# Tuning a Helical Minibinder Against a GNAT Family Acetyltransferase

The starting design is a 70-residue helical minibinder directed at a putative acetyltransferase of the GNAT family from Bacillota.

Target sequence: MEYEIKELKLQDLDTLINKYIIYYNDEGGRWTYTLAKIRLEQNFLTPSFYGVGLYDKSELLGFAIGCFKQYDDLLIYYLEEILVFKEYQNKGLGTKLLQELESLVKKQGAEKINLSTTNEKKHQKFYSRLGFEKSDFLVPMLKKI

Starting binder sequence: MTIEEMLDEADAALTAFLAKAREQGKVTPLQVELYGVFEQLEDEDDEEKARALYEEFLRLLPEAIEELNQ

Modelled complex:
């Protein structure tokens, strides 16, 4: 099995939208094509966008998208979303995708990857096995308006 | 062994292996396969099936280590 990592370009958007809708609507979401296009296209239009797809030949198995943010002393990659589509899960492909992404963003000068994950133990352990640590300094805050 | 004990043992071994793989900056085919078997074990509720997955994990682990050392 020869998996390939390729940088995602705007021309890949339609393929990504279609698979995104299938994945999330199978989990109970109500994504339409219009909403998914807005959700995904805004990432490609974000300054310093960088995303990759994991492929088997021409088949897209999963993706990771995010952007670089520059600070005075370091460059950080902010991972916005990563997923492996349902039929390709439980094959270690999430680890391959994240580790390859890490290598690629490091080559582009990033010194850290920041992300938010769910409160699910399984998701937190996935990242901790790959060297991520829970932040002691920053916590998310929200207010309904 | 209970499913929880098998998972704890596999988790510890996988964590140690991945720390070594990180030092080398490599992602190898058997590493991916090993993690995949662990993921299947993590999602398994049937004791007999979980034991089979744990045995497969233990079979793959030395092969993945050998591949990493090349």
């Amino acid at each position: 099995m020869e998996y390939e990592i390729k940088e995602l370009k705007l021309q890949d958007l339609d393929t990504l939208i279609n698979k995104y809708i299938i994945y999330y609507n199978d989990e109970g979401g109500r994504w339409t094509y219009t909403l998914a296009k807005i959700r995904l296209e805004q990432n490609f239009l974000t300054p310093s966008f960088y995303g990759v797809g994991l492929y088997d030949k021409s088949e897209l198995l999963g993706f990771a998208i995010g952007c670089f943010k520059q600070y005075d002393d370091l460059l950080i990659y902010y991972l916005e979303e990563i997923l492996v589509f349902k039929e390709y899960q439980n094959k270690g492909l999430g680890t391959k995708l994240l580790q390859e992404l890490e290598s690629l963003v490091k080559k582009q000068g990033a010194e850290k990857i920041n992300l938010s994950t769910t409160n699910e133990k399984k998701h937190q352990k996935f990242y901790s096995r790959l060297g991520f640590e829970k932040s002691d300094f920053l916590v998310p805050m929200l207010k309904k308006i | 062994m209970t499913i929880e004990e098998m998972l704890d043992e596999a988790d510890a071994a996988l964590t140690a292996f991945l720390a070594k793989a990180r030092e080398q900056g490599k992602v190898t085919p058997l590493q991916v396969e090993l993690y995949g078997v662990f993921e299947q074990l993590e999602d398994e509720d049937d004791e007999e099936k979980a034991r089979a997955l744990y045995e497969e994990f233990l079979r793959l682990l030395p092969e993945a280590i050998e591949e990493l050392n090349q």

The binder lays its first two helices against the target. From helix 1, Asp11 forms salt bridges with target Lys125 and Arg129, Leu14 and Leu18 flank that arginine, and Arg22 hydrogen-bonds to its backbone. Val27, in the connecting loop, rests on target Gln99. From helix 2, Tyr35 lies against target Thr95, Phe126 and Arg129, Glu39 and Gln40 engage the target loop from Asn90 to Gly92, and Glu42 and Asp43 pair with target Arg129 and Lys122, respectively.

All structures and effects described here are computed, with predicted complexes assessed at their interface, and none is measured. Every mutation is in the binder, and each variant is compared with the reference, the best design so far, which is initially the starting design.

## 1. Glu39Asp

The Glu39Asp variant is predicted to bind much more weakly. Glutamate hydrogen-bonds to the backbone of target Lys91 and Gly92, whereas aspartate only leans on target Asn90. With the binder seated this way, a side chain one methylene shorter apparently cannot reach those backbone groups.

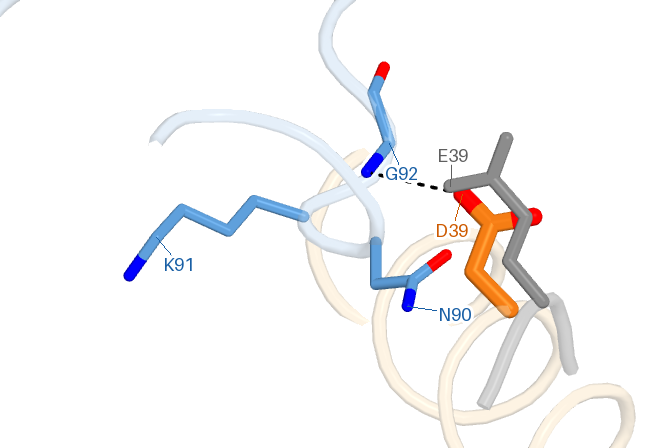
Glu39Asp beside target Asn90, Lys91 and Gly92, with the old side chain gray, the new one orange and target residues blue. These views use one predicted model apiece and draw its polar contacts as dashes; only those that persist from model to model count as bonds in the text.

## 2. Tyr35His and Asp43Asn

Together, Tyr35His and Asp43Asn make predicted affinity much lower. Histidine hydrogen-bonds to target Thr95 but gives up tyrosine's contacts with Phe126 and Arg129. Asparagine still reaches target Asn90 and Lys122, although a neutral hydrogen bond replaces the salt bridge to the lysine. Either change could contribute.

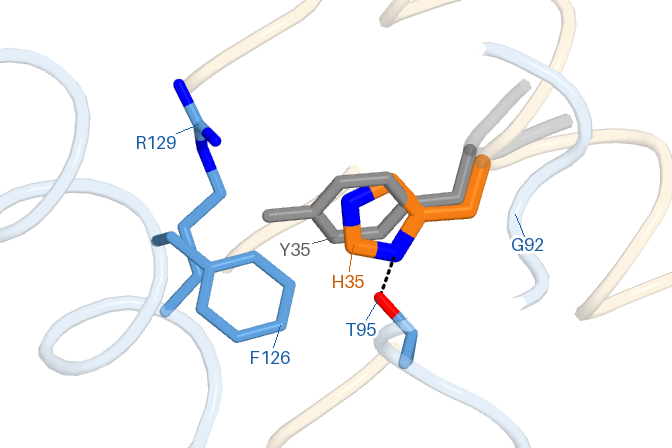
Tyr35His with target Gly92, Thr95, Phe126 and Arg129.

## 3. Arg22Lys

With Arg22Lys, the binder is predicted to bind more weakly. Arginine donates a hydrogen bond to the backbone of target Arg129 and lies along Leu130 and Gly131, while lysine finds no lasting partner. Since the charge is unchanged, the reach and shape of the guanidinium group probably matter here.

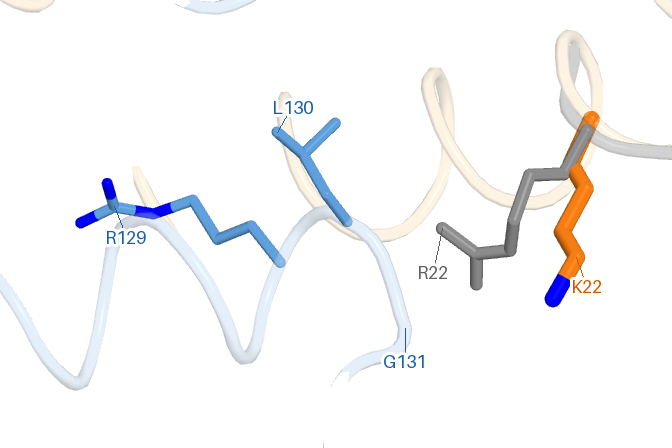
Arg22Lys near target Arg129, Leu130 and Gly131.

## 4. Val32Gln and Glu39Gln

Predicted affinity is much lower for Val32Gln combined with Glu39Gln. Where valine touches only target Gly92, Gln32 also meets Lys96 and hydrogen-bonds to the Lys91 backbone. Gln39 keeps the bond to target Gly92 but loses its bond to Lys91 and its charge. The new contacts evidently do not compensate, though the mutations cannot be judged separately.

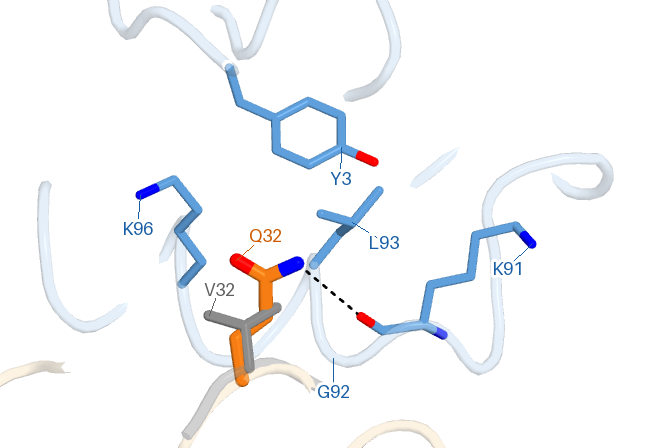
Val32Gln among target Lys91, Gly92, Leu93 and Lys96.

## 5. Leu18Met and Tyr35Glu

The variant carrying Leu18Met and Tyr35Glu is predicted to bind more weakly. Methionine preserves leucine's contact with target Arg129. Glu35 settles against target Gly92 and Thr95, hydrogen-bonding to the latter, but leaves Phe126 and Arg129. Removing the aromatic ring is a plausible cost, although the methionine may also play a part.

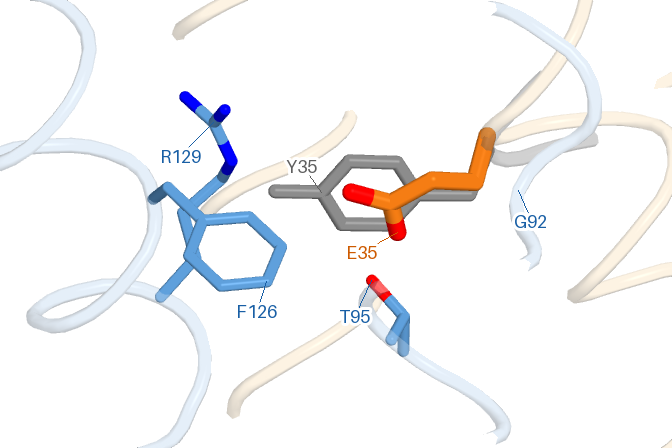
Tyr35Glu with target Gly92, Thr95, Phe126 and Arg129.

## 6. Arg22Glu and Glu42Asp

Arg22Glu with Glu42Asp gives a much lower predicted affinity. Position 22 loses its hold on the target segment from Arg129 to Gly131 and brings a negative charge close to target Glu102. Asp42 loses the salt bridge to target Arg129 and only grazes Lys122. Repulsion and lost reach are both possible causes.

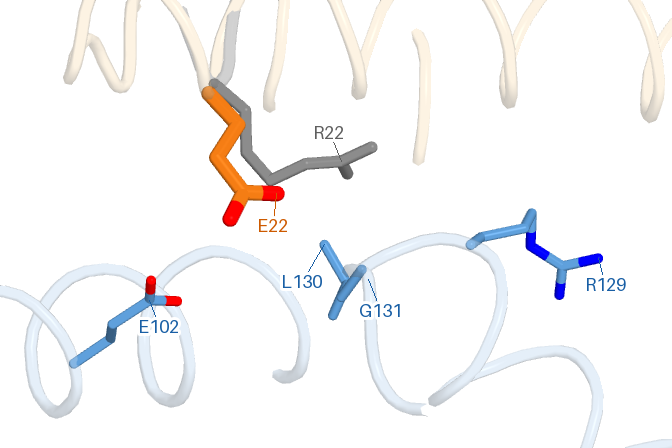
Arg22Glu near target Glu102, Arg129, Leu130 and Gly131.

## 7. Val27Ala and Gln31Lys

The pair Val27Ala and Gln31Lys is predicted to bind more weakly. Both original residues engage target Gln99, valine by direct contact and glutamine through a hydrogen bond. Alanine makes no persistent contact and lysine scarcely reaches it, suggesting that this patch is worth covering.

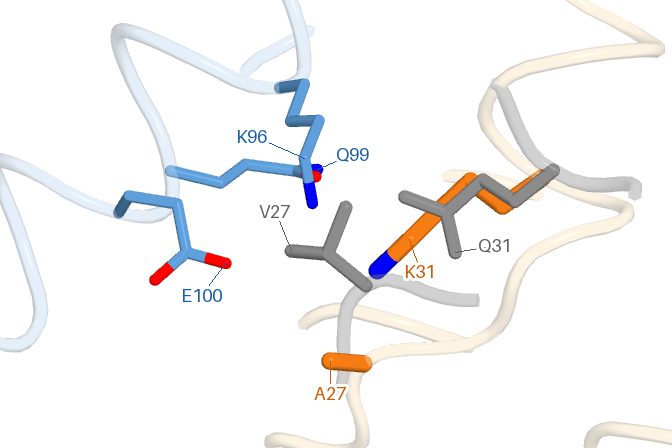
Val27Ala and Gln31Lys facing target Lys96, Gln99 and Glu100.

## 8. Arg22Glu

On its own, Arg22Glu is predicted to bind much more weakly. The hydrogen bond to the target Arg129 backbone again disappears, and the new carboxylate sits near target Glu102, where it is probably repelled. This mutation therefore suffices for a large loss like that of variant 6.

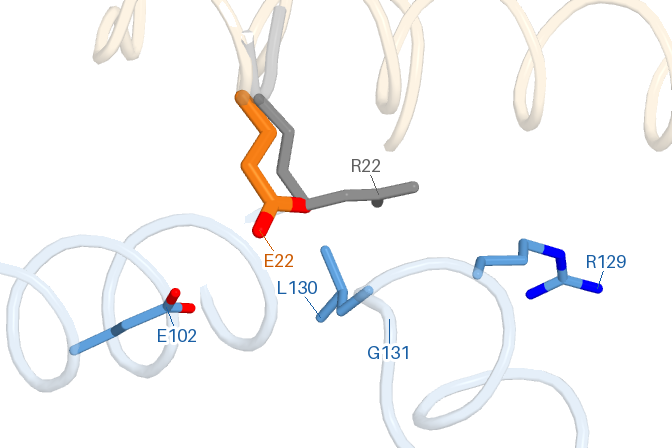
Arg22Glu with target Glu102, Arg129, Leu130 and Gly131.

## 9. Tyr35Leu and Gly36Ala

Predicted affinity is much lower with Tyr35Leu and Gly36Ala. Leucine retains only the contact with target Thr95, and alanine presses on target Lys91, in a loop that glycine merely brushes. The effects spread to helix 1. Despite some new contacts there, binder Asp11 loses its salt bridge to target Lys125 and binder Arg22 loses its backbone hydrogen bond.

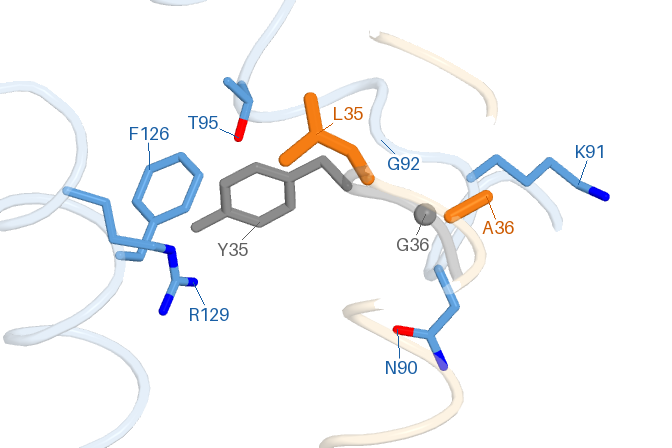
Tyr35Leu and Gly36Ala with target Asn90 to Gly92, Thr95, Phe126 and Arg129.

## 10. Tyr35Leu

Tyr35Leu alone is predicted to bind more weakly. Lacking tyrosine's flat ring and hydroxyl, leucine again touches only target Thr95, and binder Arg22 again loses its backbone bond. The loss is smaller than in variant 9, implying that Ala36 adds a cost there, perhaps by crowding the target loop.

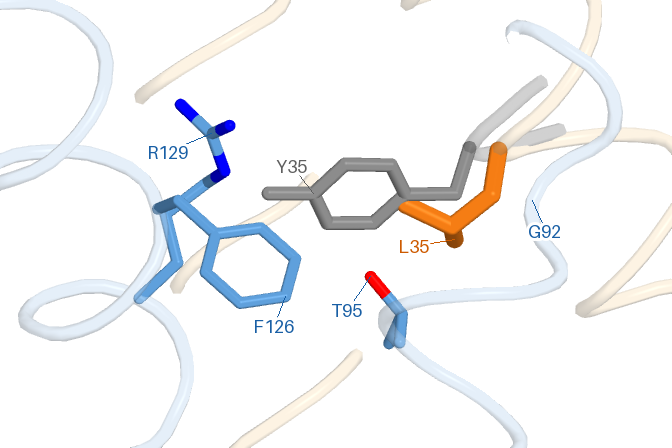
Tyr35Leu beside target Gly92, Thr95, Phe126 and Arg129.

## 11. Glu42Ser

For Glu42Ser, predicted affinity is lower. Glutamate runs alongside target Lys122 and forms a salt bridge with Arg129. Serine, short and neutral, engages neither, which suggests that this basic patch suits a long acidic side chain.

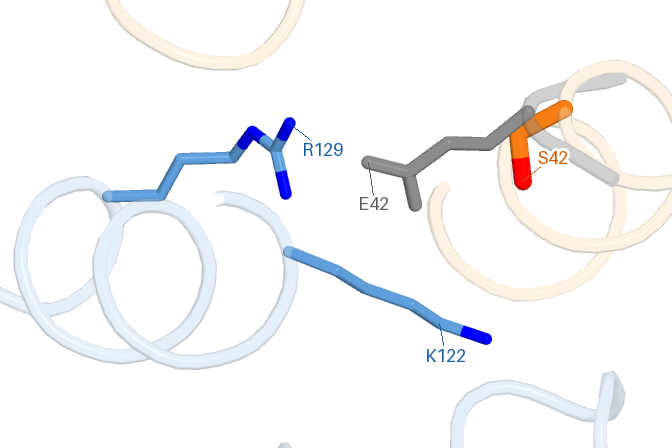
Glu42Ser near target Lys122 and Arg129.

## 12. Asp11Glu

The Asp11Glu variant is predicted to bind more weakly. Both salt bridges, to target Lys125 and Arg129, survive. Elsewhere, binder Arg22 leaves target Leu130 and binder Tyr35 gains contact with target Gly92, but these small shifts do not clearly explain the result.

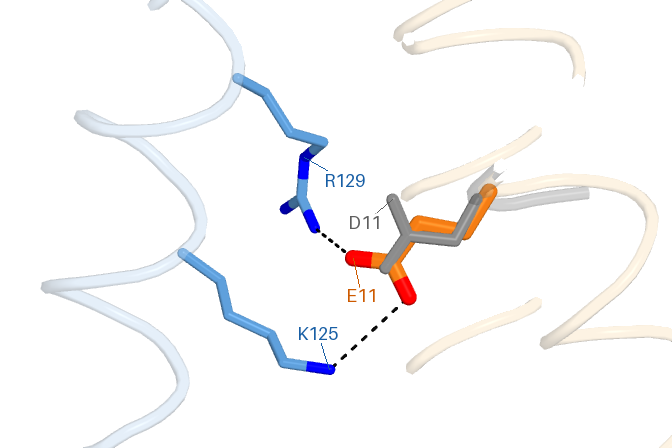
Asp11Glu with target Lys125 and Arg129.

## 13. Glu42Tyr

Glu42Tyr lowers predicted affinity. Tyrosine maintains the contact with target Lys122 but cannot form the salt bridge to Arg129. Since both a small and a large neutral residue fall short here, the charge pair is probably what counts.

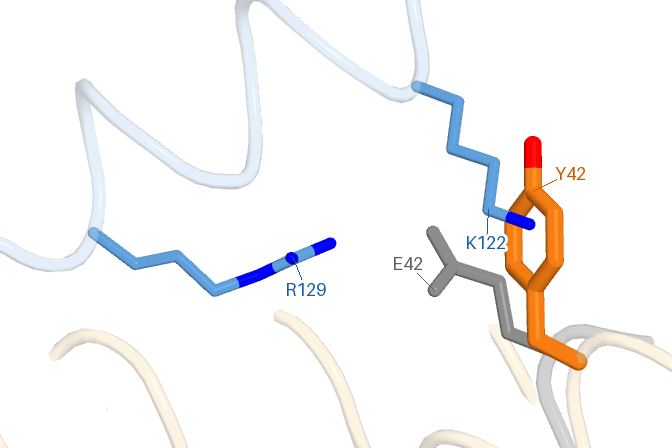
Glu42Tyr beside target Lys122 and Arg129.

## 14. Leu18Glu

With Leu18Glu, the binder is predicted to bind much more weakly. Leucine nestles against target Arg129, but the variant has no reliably predicted arrangement from which to read new contacts. A nearby arginine does not guarantee a home for an acid, and burying a carboxylate in place of a nonpolar group may be costly.

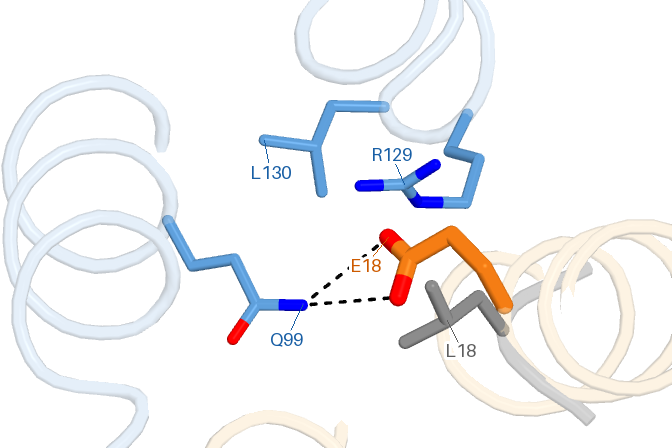
Leu18Glu near target Gln99, Arg129 and Leu130.

## 15. Val27Pro and Pro62Ala

The variant with Val27Pro and Pro62Ala is predicted to bind more tightly. Valine touches only target Gln99, whereas proline spreads across Lys96, Gln99 and Glu100 and may stiffen the binder's loop. Position 62, in helix 3, has no lasting target contact before or after, but removing a proline could steady that helix, so the credit cannot be divided.

The surrounding interface also adjusts. Binder Arg22 moves its backbone hydrogen bond from target Arg129 to Leu130, and binder Thr15 and Leu18 gain contacts with Arg129 and Leu130, respectively. Binder Tyr35 leaves target Phe126, and binder Gln31 loses its bond to target Gln99. This variant becomes the reference, and both mutations are carried forward.

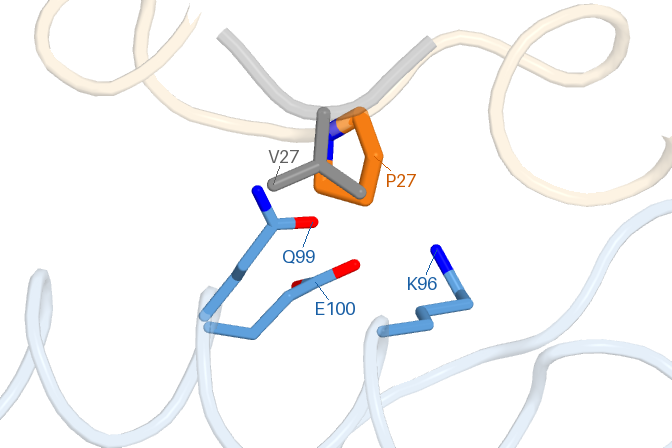
Val27Pro against target Lys96, Gln99 and Glu100.

## 16. Glu39Ile and Glu42Tyr

Predicted affinity is much lower for Glu39Ile with Glu42Tyr. In the reference, Glu39 hydrogen-bonds to the target backbone from Asn90 to Gly92, and Glu42 pairs with target Arg129. Isoleucine's side chain cannot hydrogen-bond and tyrosine is uncharged, so both polar anchors are presumably lost. The variant's placement is too uncertain to confirm this.

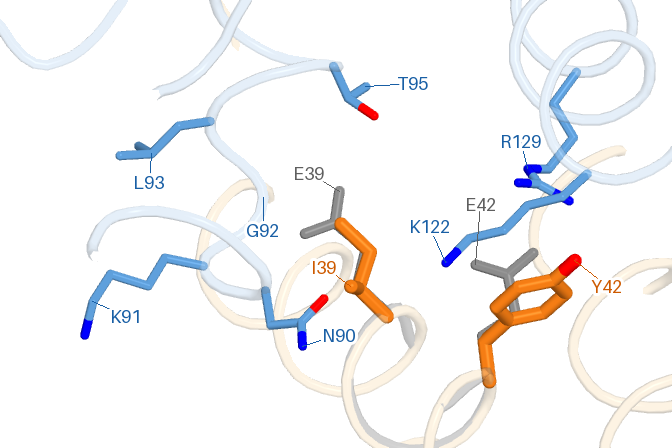
Glu39Ile and Glu42Tyr, laid onto the reference pose, with target Asn90 to Leu93, Thr95, Lys122 and Arg129.

## 17. Val32Ser and Tyr35His

Combining Val32Ser and Tyr35His gives a variant predicted to bind much more weakly. Serine stays against target Lys96 and exchanges Gly92 for Thr95. Tyr35 in this reference hydrogen-bonds to target Gln99, while histidine bonds instead to Thr95 and Arg129 and touches Phe126. Binder Thr15, Leu18 and Arg22 lose the contacts gained in variant 15. The pair may undo a favorable seating, since histidine itself is not short of partners.

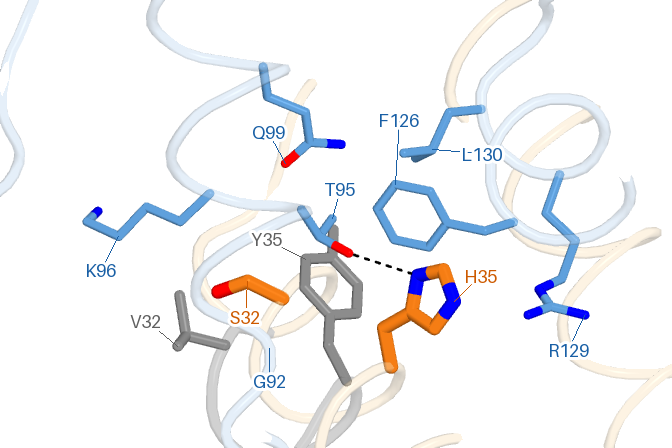
Tyr35His and Val32Ser with target Gly92, Thr95, Lys96, Gln99, Phe126 and Arg129.

## 18. Arg22Glu and Lys26Met

With Arg22Glu and Lys26Met, predicted affinity is essentially unchanged. Methionine lies against target Glu100 as lysine does. Glu22 gives up the bond to the target Leu130 backbone, but unlike in variant 8, it shows no close approach to target Glu102. The altered seating may spare it that repulsion, or Met26 may offset a loss. The reference is retained.

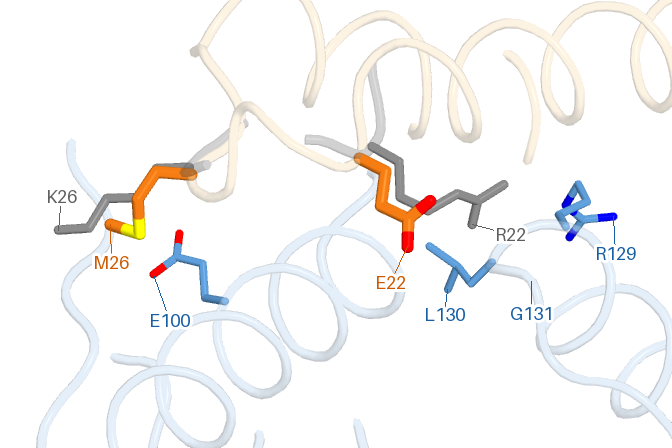
Arg22Glu and Lys26Met near target Glu100, Arg129, Leu130 and Gly131.

## 19. Glu39Asp

Made in the current reference, Glu39Asp is predicted to bind more tightly. Aspartate keeps the contact with target Asn90 and, of glutamate's backbone hydrogen bonds, only the one to Gly92. That bond is absent in variant 1, so the adjusted seating may bring the loop within reach. The contacts do not explain why aspartate now surpasses glutamate, although a shorter side chain has less freedom to lose on binding. This variant becomes the reference.

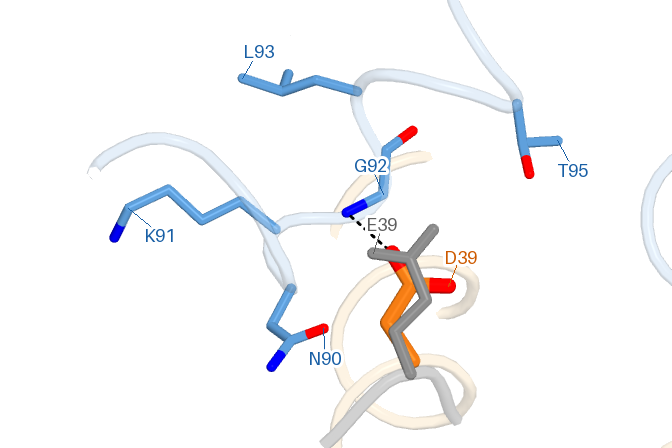
Glu39Asp beside target Asn90, Lys91, Gly92, Leu93 and Thr95.

## What the Target Asks of a Binder

The best design overall carries Val27Pro, Glu39Asp and Pro62Ala. Its interface is modelled with confidence, and it is predicted to bind much more tightly than the starting design.

Final binder sequence: MTIEEMLDEADAALTAFLAKAREQGKPTPLQVELYGVFDQLEDEDDEEKARALYEEFLRLLAEAIEELNQ

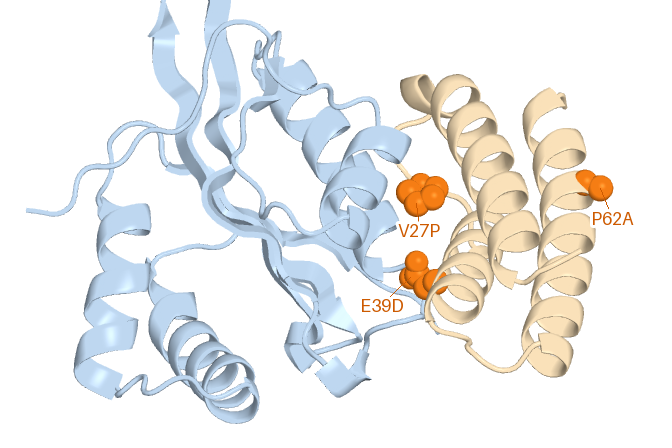
The final complex, with the target pale blue, the binder pale orange and the side chains that differ from the start as orange spheres.

The predictions favor surrounding target Arg129 with both acidic and nonpolar groups. Binder Asp11 and Glu42 supply the salt bridges, while Leu14, Thr15, Leu18 and Phe38 enclose the side chain. Nearby, binder Asp43 pairs with target Lys122.

Along the target helix bearing Thr95, Lys96 and Gln99, they favor tyrosine at binder position 35 and a compact proline at 27, tested only alongside Ala62. The target loop from Asn90 to Gly92 suits hydrogen-bonding partners, with Gln40 beside an acid at 39 and glycine leaving room at 36. At the other end of the interface, binder Arg22 and Glu23 form salt bridges with target Glu102 and Lys106.

The predictions disfavor an acid at binder position 18, a longer acid at 11, a neutral residue at 42, and every tested variant that replaces Tyr35. They also disfavor an acid at 22 when it lands near target Glu102. The preferred length at 39 depends on the rest of the binder, so a mutation is worth reassessing whenever the interface shifts.